# Designing a nanobody against a PaaI family thioesterase

The starting design is a nanobody whose binding loops (CDRs) rest on strands and adjoining loops of a Luteococcus PaaI family thioesterase. Every structure and binding outcome here is computed rather than measured.

Target sequence: MGFNEHNGITVGDGPTVHMVADERVRNGSGSMHGGMFVALLDSAMGRAIRLRVGEGPVILTMQLSSTFLHKAHLGDELVATGEVVRLSRRTAFANGELVRASDGQVLAQAQGTFALRHLGGVGGGVDGSA

Starting nanobody: QVQLVESGGGLVQPGGSLRLSCAASGSDFPPDIVGWYRQAPGEQRESVASMSDDENARYADSVKGRFTISRDNAKNTVALQMNSLKPEDTAVYYCHALYLRIRRSRAYWGQGTQVTVSS

Numbering runs sequentially along each chain. CDR1 and CDR2 sit near target His18 and Glu77, while CDR3 lies across target Val79, Glu97 and the Ala101–Asp103 loop. Each round makes replacements in the baseline, the best design so far. Replaced residues are always the binder's, and the residues they touch are the target's.

## Round 1: D53I, L100Y

Q: CDR2's Asp53 lies against the like-charged Asp13, and CDR3's Leu100 against Val79. What do isoleucine and tyrosine do?

A: Predicted affinity falls sharply, and the binder cannot be placed reliably. Tyrosine may be too bulky here, outweighing any relief of charge repulsion.

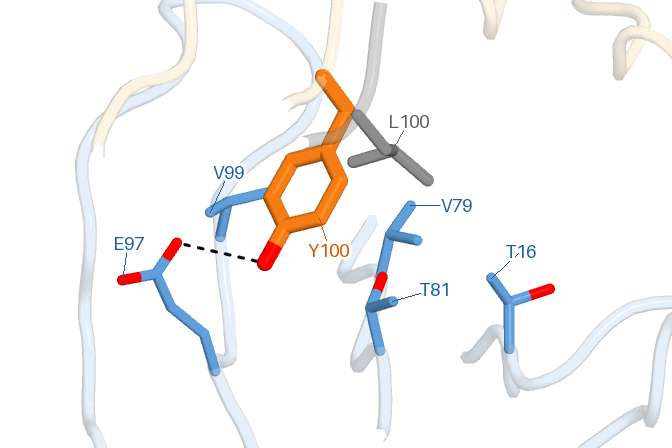
L100Y near target Val79 and Thr81, with the old side chain gray, the new one orange and target residues blue. Here and below, any dashes link polar atoms that lie close in one sampled model; the text goes by what most predictions agree on, which may be fewer bonds.

## Round 2: H96V, L98V, R103K

Q: In CDR3, His96 hydrogen-bonds to the backbone of Ala101 and Ser102, Leu98 touches Ala101, and Arg103's backbone bonds to Glu97. How do two valines and a lysine fare?

A: The predicted effect is strongly negative, with no dependable pose. Valine's side chain cannot form histidine's hydrogen bonds, which may contribute.

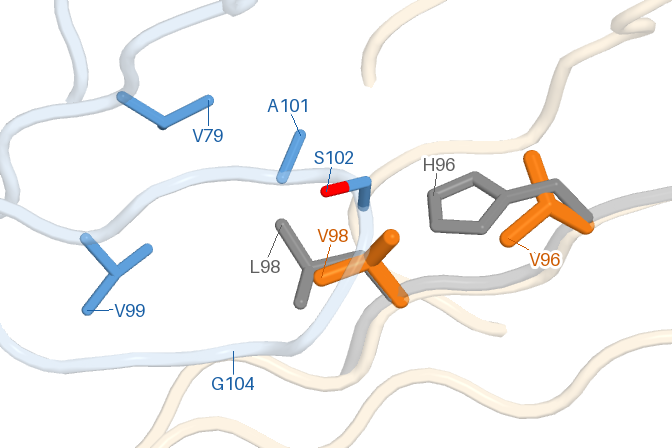
H96V and L98V overlaid on the baseline pose near target Ala101 and Ser102.

## Round 3: L98Y, I102T, A107G

Q: CDR3's Leu98 meets Ala101, Ile102 meets Glu83 and Glu97, and Ala107 meets Asp103. What follows from replacing all three?

A: Predicted affinity is much lower and the placement uncertain. Tyrosine may crowd its site, while threonine and glycine offer less nonpolar surface.

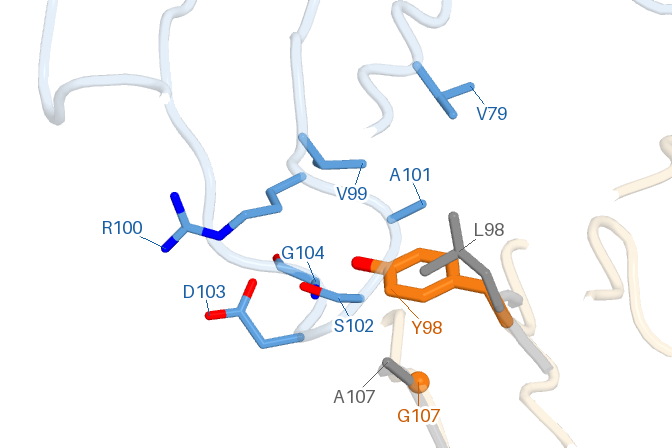
L98Y and A107G overlaid on the baseline pose near target Ala101 and Asp103.

## Round 4: S50F, R58F

Q: In CDR2, Ser50 hydrogen-bonds to Glu77, and Arg58 forms a salt bridge with it while bonding to Thr10 and His18. What if both become phenylalanine?

A: Predicted affinity decreases greatly, and no clear pose emerges. The rings probably leave target Glu77 without a polar partner.

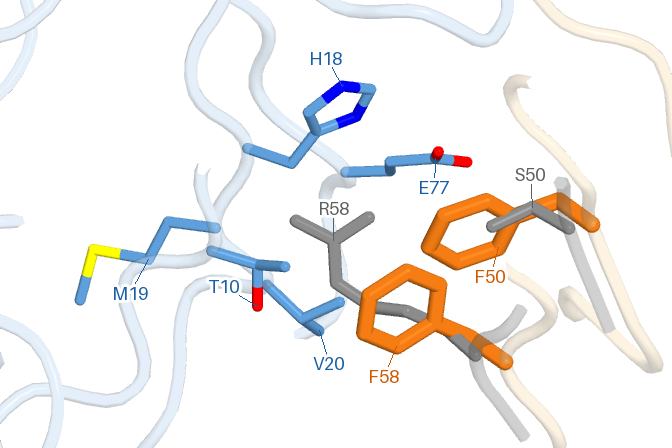
S50F and R58F near target Thr10, His18 and Glu77.

## Round 5: S52L, R101N, A107H

Q: CDR2's Ser52 grazes His18. In CDR3, Arg101 grazes Glu97 and Ala107 touches Asp103. What do these replacements do?

A: Predicted affinity falls. Leu52 rests on His18, Asn101 stays marginal, and His107 bonds to Asp103's backbone. However, binder His96 loses packing against Ala101 and framework Trp109 against Ser102, suggesting a disturbed grip on that loop.

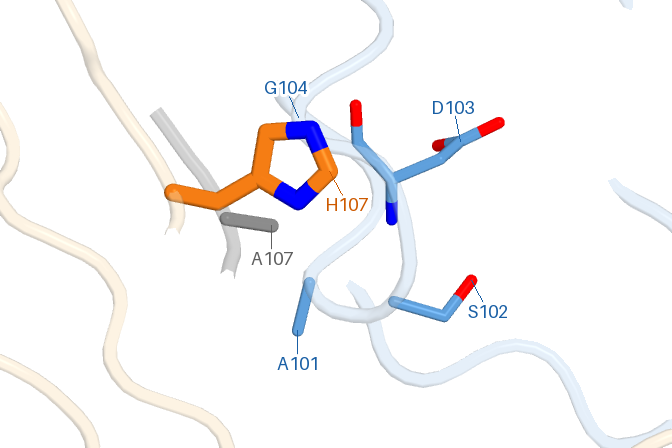
A107H near target Ser102 and Asp103.

## Round 6: N56L, R101H, A107H

Q: CDR2's Asn56 skims Val11 through Asp13, Arg101 skims Glu97, and Ala107 touches Asp103. How do a leucine and two histidines fare?

A: Predicted affinity is far lower, with no trustworthy pose. The slight contacts being replaced do not explain so large a drop.

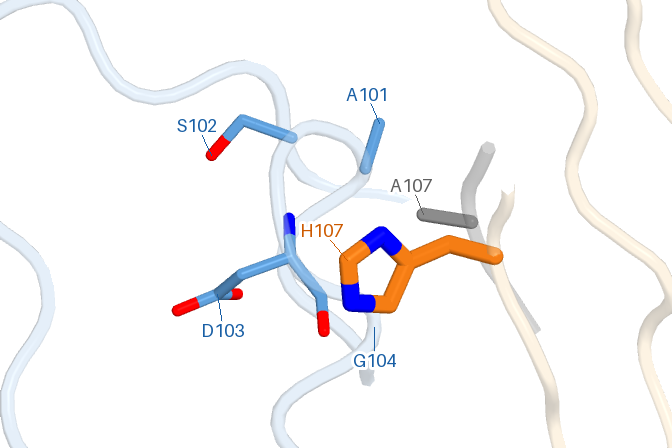
A107H beside the target's Ala101–Gly104 loop.

## Round 7: R58G, R103N

Q: Arg58 bonds to Thr10, His18 and Glu77, while Arg103 bonds to Glu97 through its backbone. What if both arginines go?

A: The predicted effect is negative. Asn103 keeps the backbone bond and adds a bond to Gln109, but Gly58 makes no lasting contact, and binder Asp54 nears the like-charged Asp13. The lost polar network may be the cost.

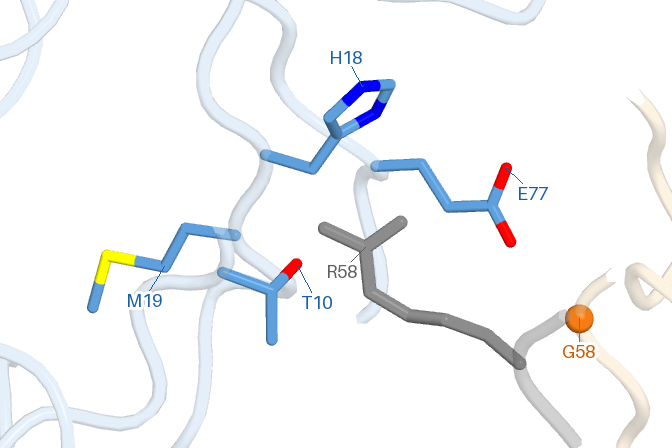
R58G near target Thr10, His18 and Glu77.

## Round 8: D32N, R103G

Q: CDR1's Asp32 has no lasting contact, and Arg103's backbone bonds to Glu97. What do asparagine and glycine bring?

A: Predicted affinity increases, and both replacements enter the baseline. Asn32 stays clear of the target, Gly103 keeps the bond, and binder Ile102 gains contact with Gly96. Glycine may help CDR3 settle, though neither replacement is tested alone.

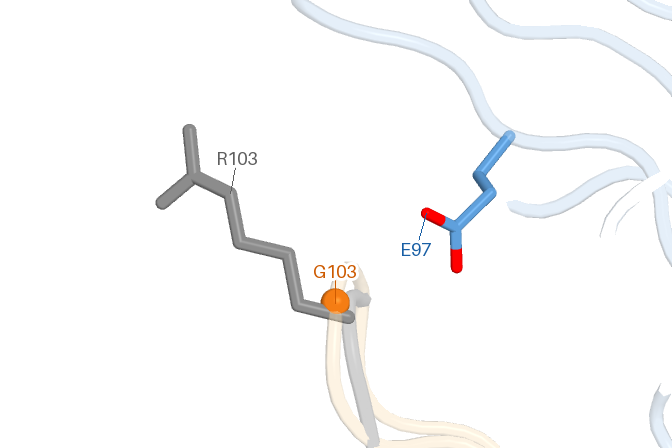
R103G beside target Glu97.

## Round 9: I33M, S105R

Q: CDR1's Ile33 rests on His18 and Val79, and CDR3's Ser105 brushes Glu97, Val99 and Gly104. How do longer side chains fare?

A: Predicted affinity falls steeply. Met33 shifts to Glu77 and Ala101, Arg105 makes only glancing contact, and binder Ile102 loses Thr81. Isoleucine's shape may suit the original patch better.

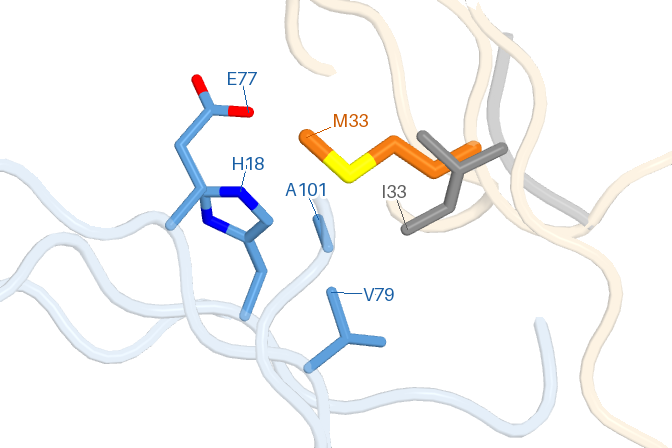
I33M among target His18, Glu77, Val79 and Ala101.

## Round 10: S52T, L100S, S105M

Q: Ser52 grazes His18, Leu100 rests on Val79, and Ser105 brushes Val99. What follows from threonine, serine and methionine?

A: Predicted affinity is lower. Yet Thr52 meets His18, Ser100 hydrogen-bonds to Thr81, and Met105 lies against Val99. These added contacts leave the decline unexplained.

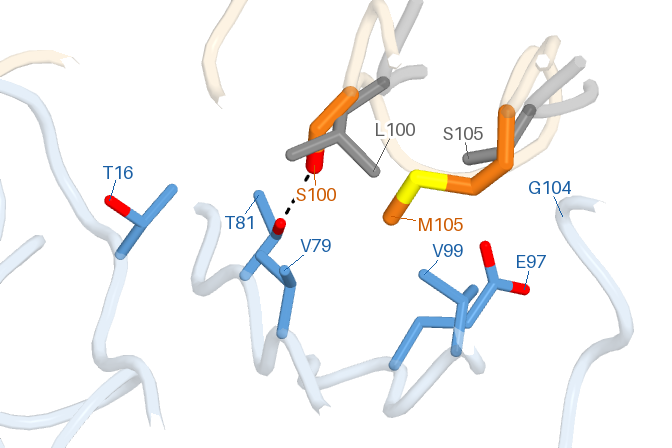
L100S and S105M near target Val79, Thr81 and Val99.

## Round 11: I33T, L98P, A107T

Q: Ile33 touches His18 and Val79, Leu98 touches Ala101, and Ala107 touches Asp103. What do two threonines and a proline do?

A: The predicted effect is strongly negative, and the pose is unresolved. Proline may distort CDR3, and Thr33 offers less nonpolar surface.

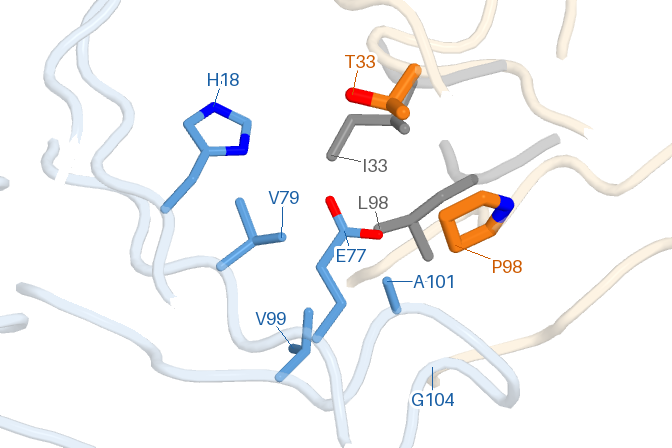
I33T and L98P overlaid on the baseline pose near target His18, Val79 and Ala101.

## Round 12: I33S, R58K, L98P

Q: Ile33 and Leu98 sit as before, and in this baseline Arg58 hydrogen-bonds to Thr10. How do serine, lysine and proline fare?

A: Predicted affinity decreases sharply, with no reliable placement. Lysine preserves the charge, so lost hydrophobic packing or proline's rigidity is the likelier cause.

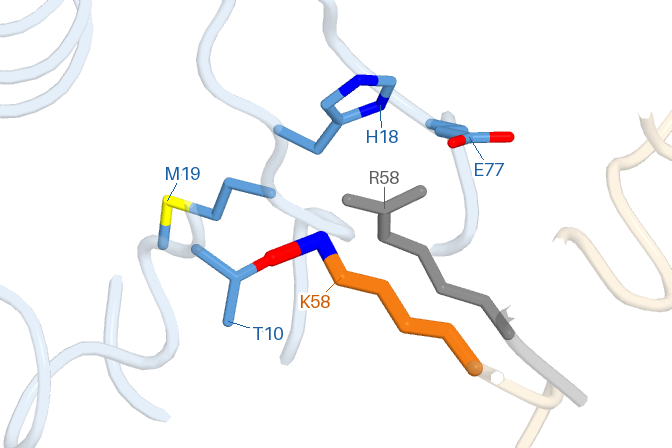
R58K near target Thr10, His18 and Glu77.

## Round 13: S52L, R58T

Q: Ser52 grazes His18, and Arg58 bonds to Thr10. What do leucine and threonine do in CDR2?

A: Predicted affinity is essentially unchanged, and the baseline stays. Leu52 reaches Gly12, while Thr58 only skims His18 and Val20. Binder Ser47 gains a bond to Glu77, perhaps offsetting the losses, so arginine appears dispensable in this setting.

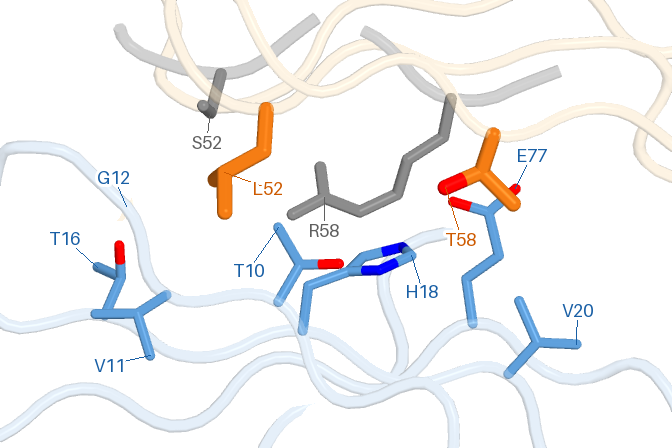
S52L and R58T near target Thr10, Gly12, His18 and Val20.

## Round 14: S52T, D53K, L100A

Q: Ser52 grazes His18, Asp53 now lacks a lasting contact, and Leu100 rests on Val79. What do threonine, lysine and alanine bring?

A: Predicted affinity rises, and all three join the baseline. Thr52 meets His18, Lys53 brushes Asp13, and Ala100 skims Val79 and Thr81. Binder Arg58, Leu98 and Ser105 gain Val20, Val79 and Val99 respectively, although the hold on Ser102 loosens.

Round 10 shows similar packing with lower predicted affinity, so the charge reversal near Asp13 may matter, but it is not isolated.

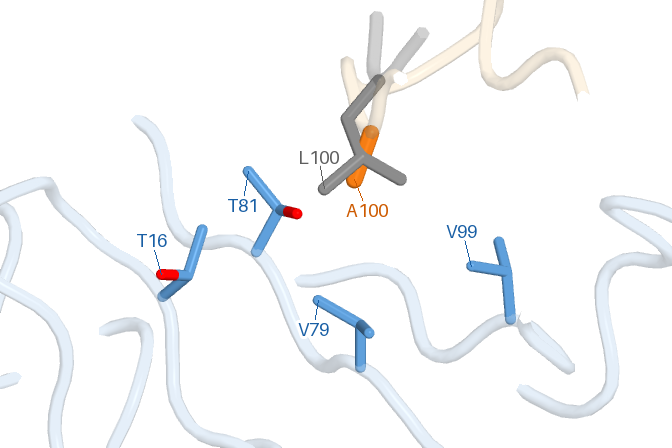
L100A near target Val79 and Thr81.

## Round 15: S50H, T52H, A107Q

Q: Ser50 bonds to Glu77, Thr52 touches His18, and Ala107 touches Asp103. How do larger polar residues fare?

A: Predicted affinity is much lower. His52 bonds to Thr10 and Gln107 reaches Ser102, but His50 loses Glu77, and binder Asp54 leaves Gly12 and Asp13. The added bulk may displace CDR2.

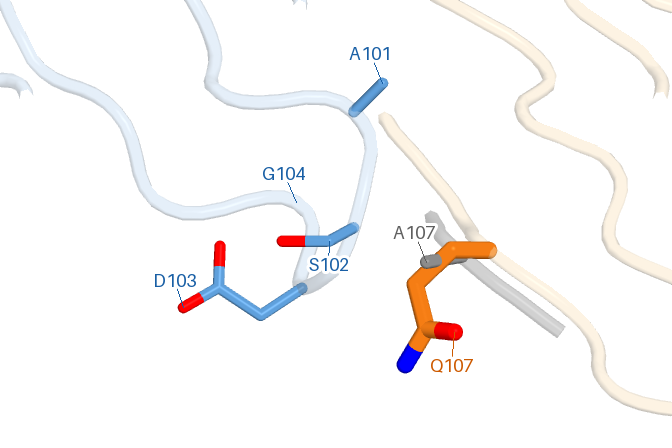
A107Q near target Ser102 and Asp103.

## Round 16: N32D, N56T

Q: Asn32 now brushes Thr16, and Asn56 brushes Thr10. What do aspartate and threonine do?

A: Predicted affinity holds about level, so neither is kept. Both remain peripheral, though binder Asp54 loses its bond to Asp13's backbone. This hints that position 32 mattered little in round 8.

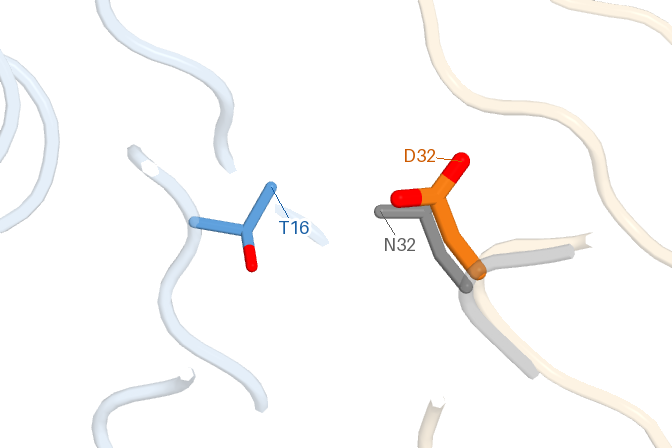
N32D beside target Thr16.

## Round 17: S50T, S105M

Q: Ser50 bonds to Glu77, and Ser105 now rests on Val99. What follows from threonine and methionine?

A: Predicted affinity falls a long way, leaving the pose uncertain. Threonine retains a hydroxyl, so crowding at either site is a plausible cause.

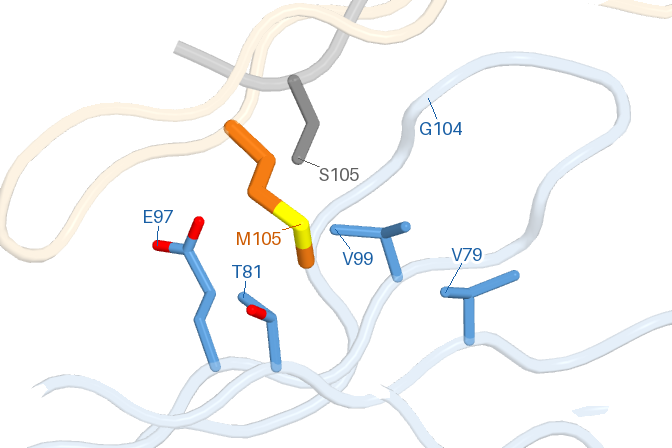
S105M near target Glu97 and Val99.

## Round 18: R58Y, L98M, G103K

Q: Arg58 touches Val20, Leu98 spans Val79, Val99 and Ala101, and Gly103's backbone bonds to Glu97. How do tyrosine, methionine and lysine fare?

A: The predicted effect is strongly negative, with no settled pose. Methionine may fit the nonpolar patch less well, and lysine may restrict CDR3, but their effects cannot be separated.

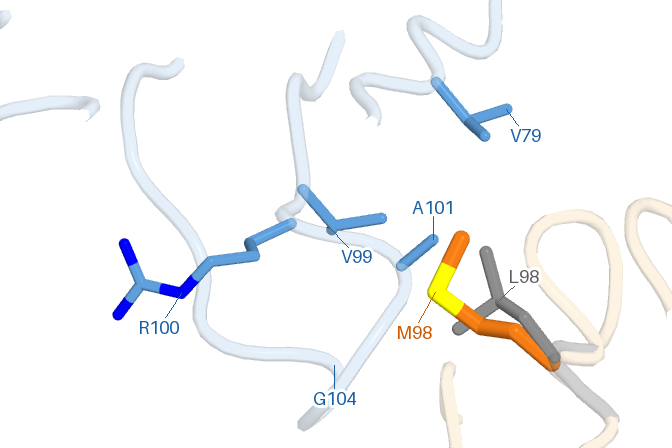
L98M overlaid on the baseline pose near target Val79, Val99 and Ala101.

## The overall best design

The round 14 design is best, carrying D32N, S52T, D53K, L100A and R103G. Its predicted affinity is far higher than the starting design's, and its modelled interface is moderately confident.

Final nanobody: QVQLVESGGGLVQPGGSLRLSCAASGSDFPPNIVGWYRQAPGEQRESVASMTKDENARYADSVKGRFTISRDNAKNTVALQMNSLKPEDTAVYYCHALYARIGRSRAYWGQGTQVTVSS

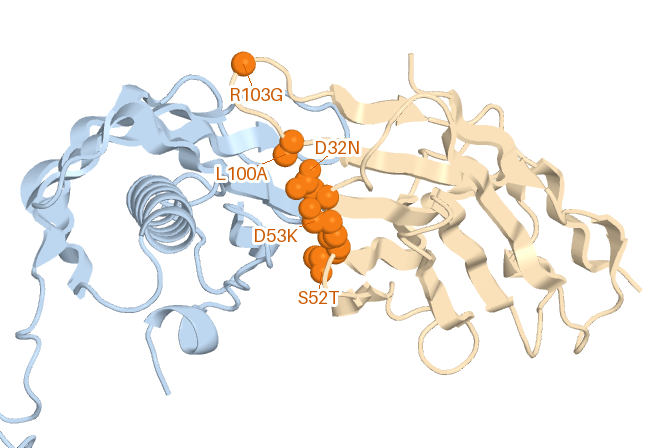
The final complex, with the target pale blue, the binder pale orange and side chains that differ from the start as orange spheres.

## What this target wants

Because replacements come in groups, preferences at single positions are inferences. The predictions favor branched hydrophobic side chains on the target's strands: binder Ile33 on His18 and Val79, Leu98 on Val79, Val99 and Ala101, and Ile102 across Thr81–Glu83 and Asn95–Glu97.

They also favor well-placed polar partners, with binder Ser50 bonding to Glu77, and His96 and Trp109 to the backbone of Ala101 and Ser102. Binder Gly103 needs only its backbone to hold Glu97. In CDR2, Thr52 against His18, Lys53 near Asp13 and Arg58 against Val20 make the preferred combination.

The predictions argue against replacing binder Ile33 or Leu98, and against adding bulk at binder positions 50, 100, 105 and 107. Extra contacts do not by themselves raise predicted affinity, and compact side chains around the main anchors appear to suit this surface best.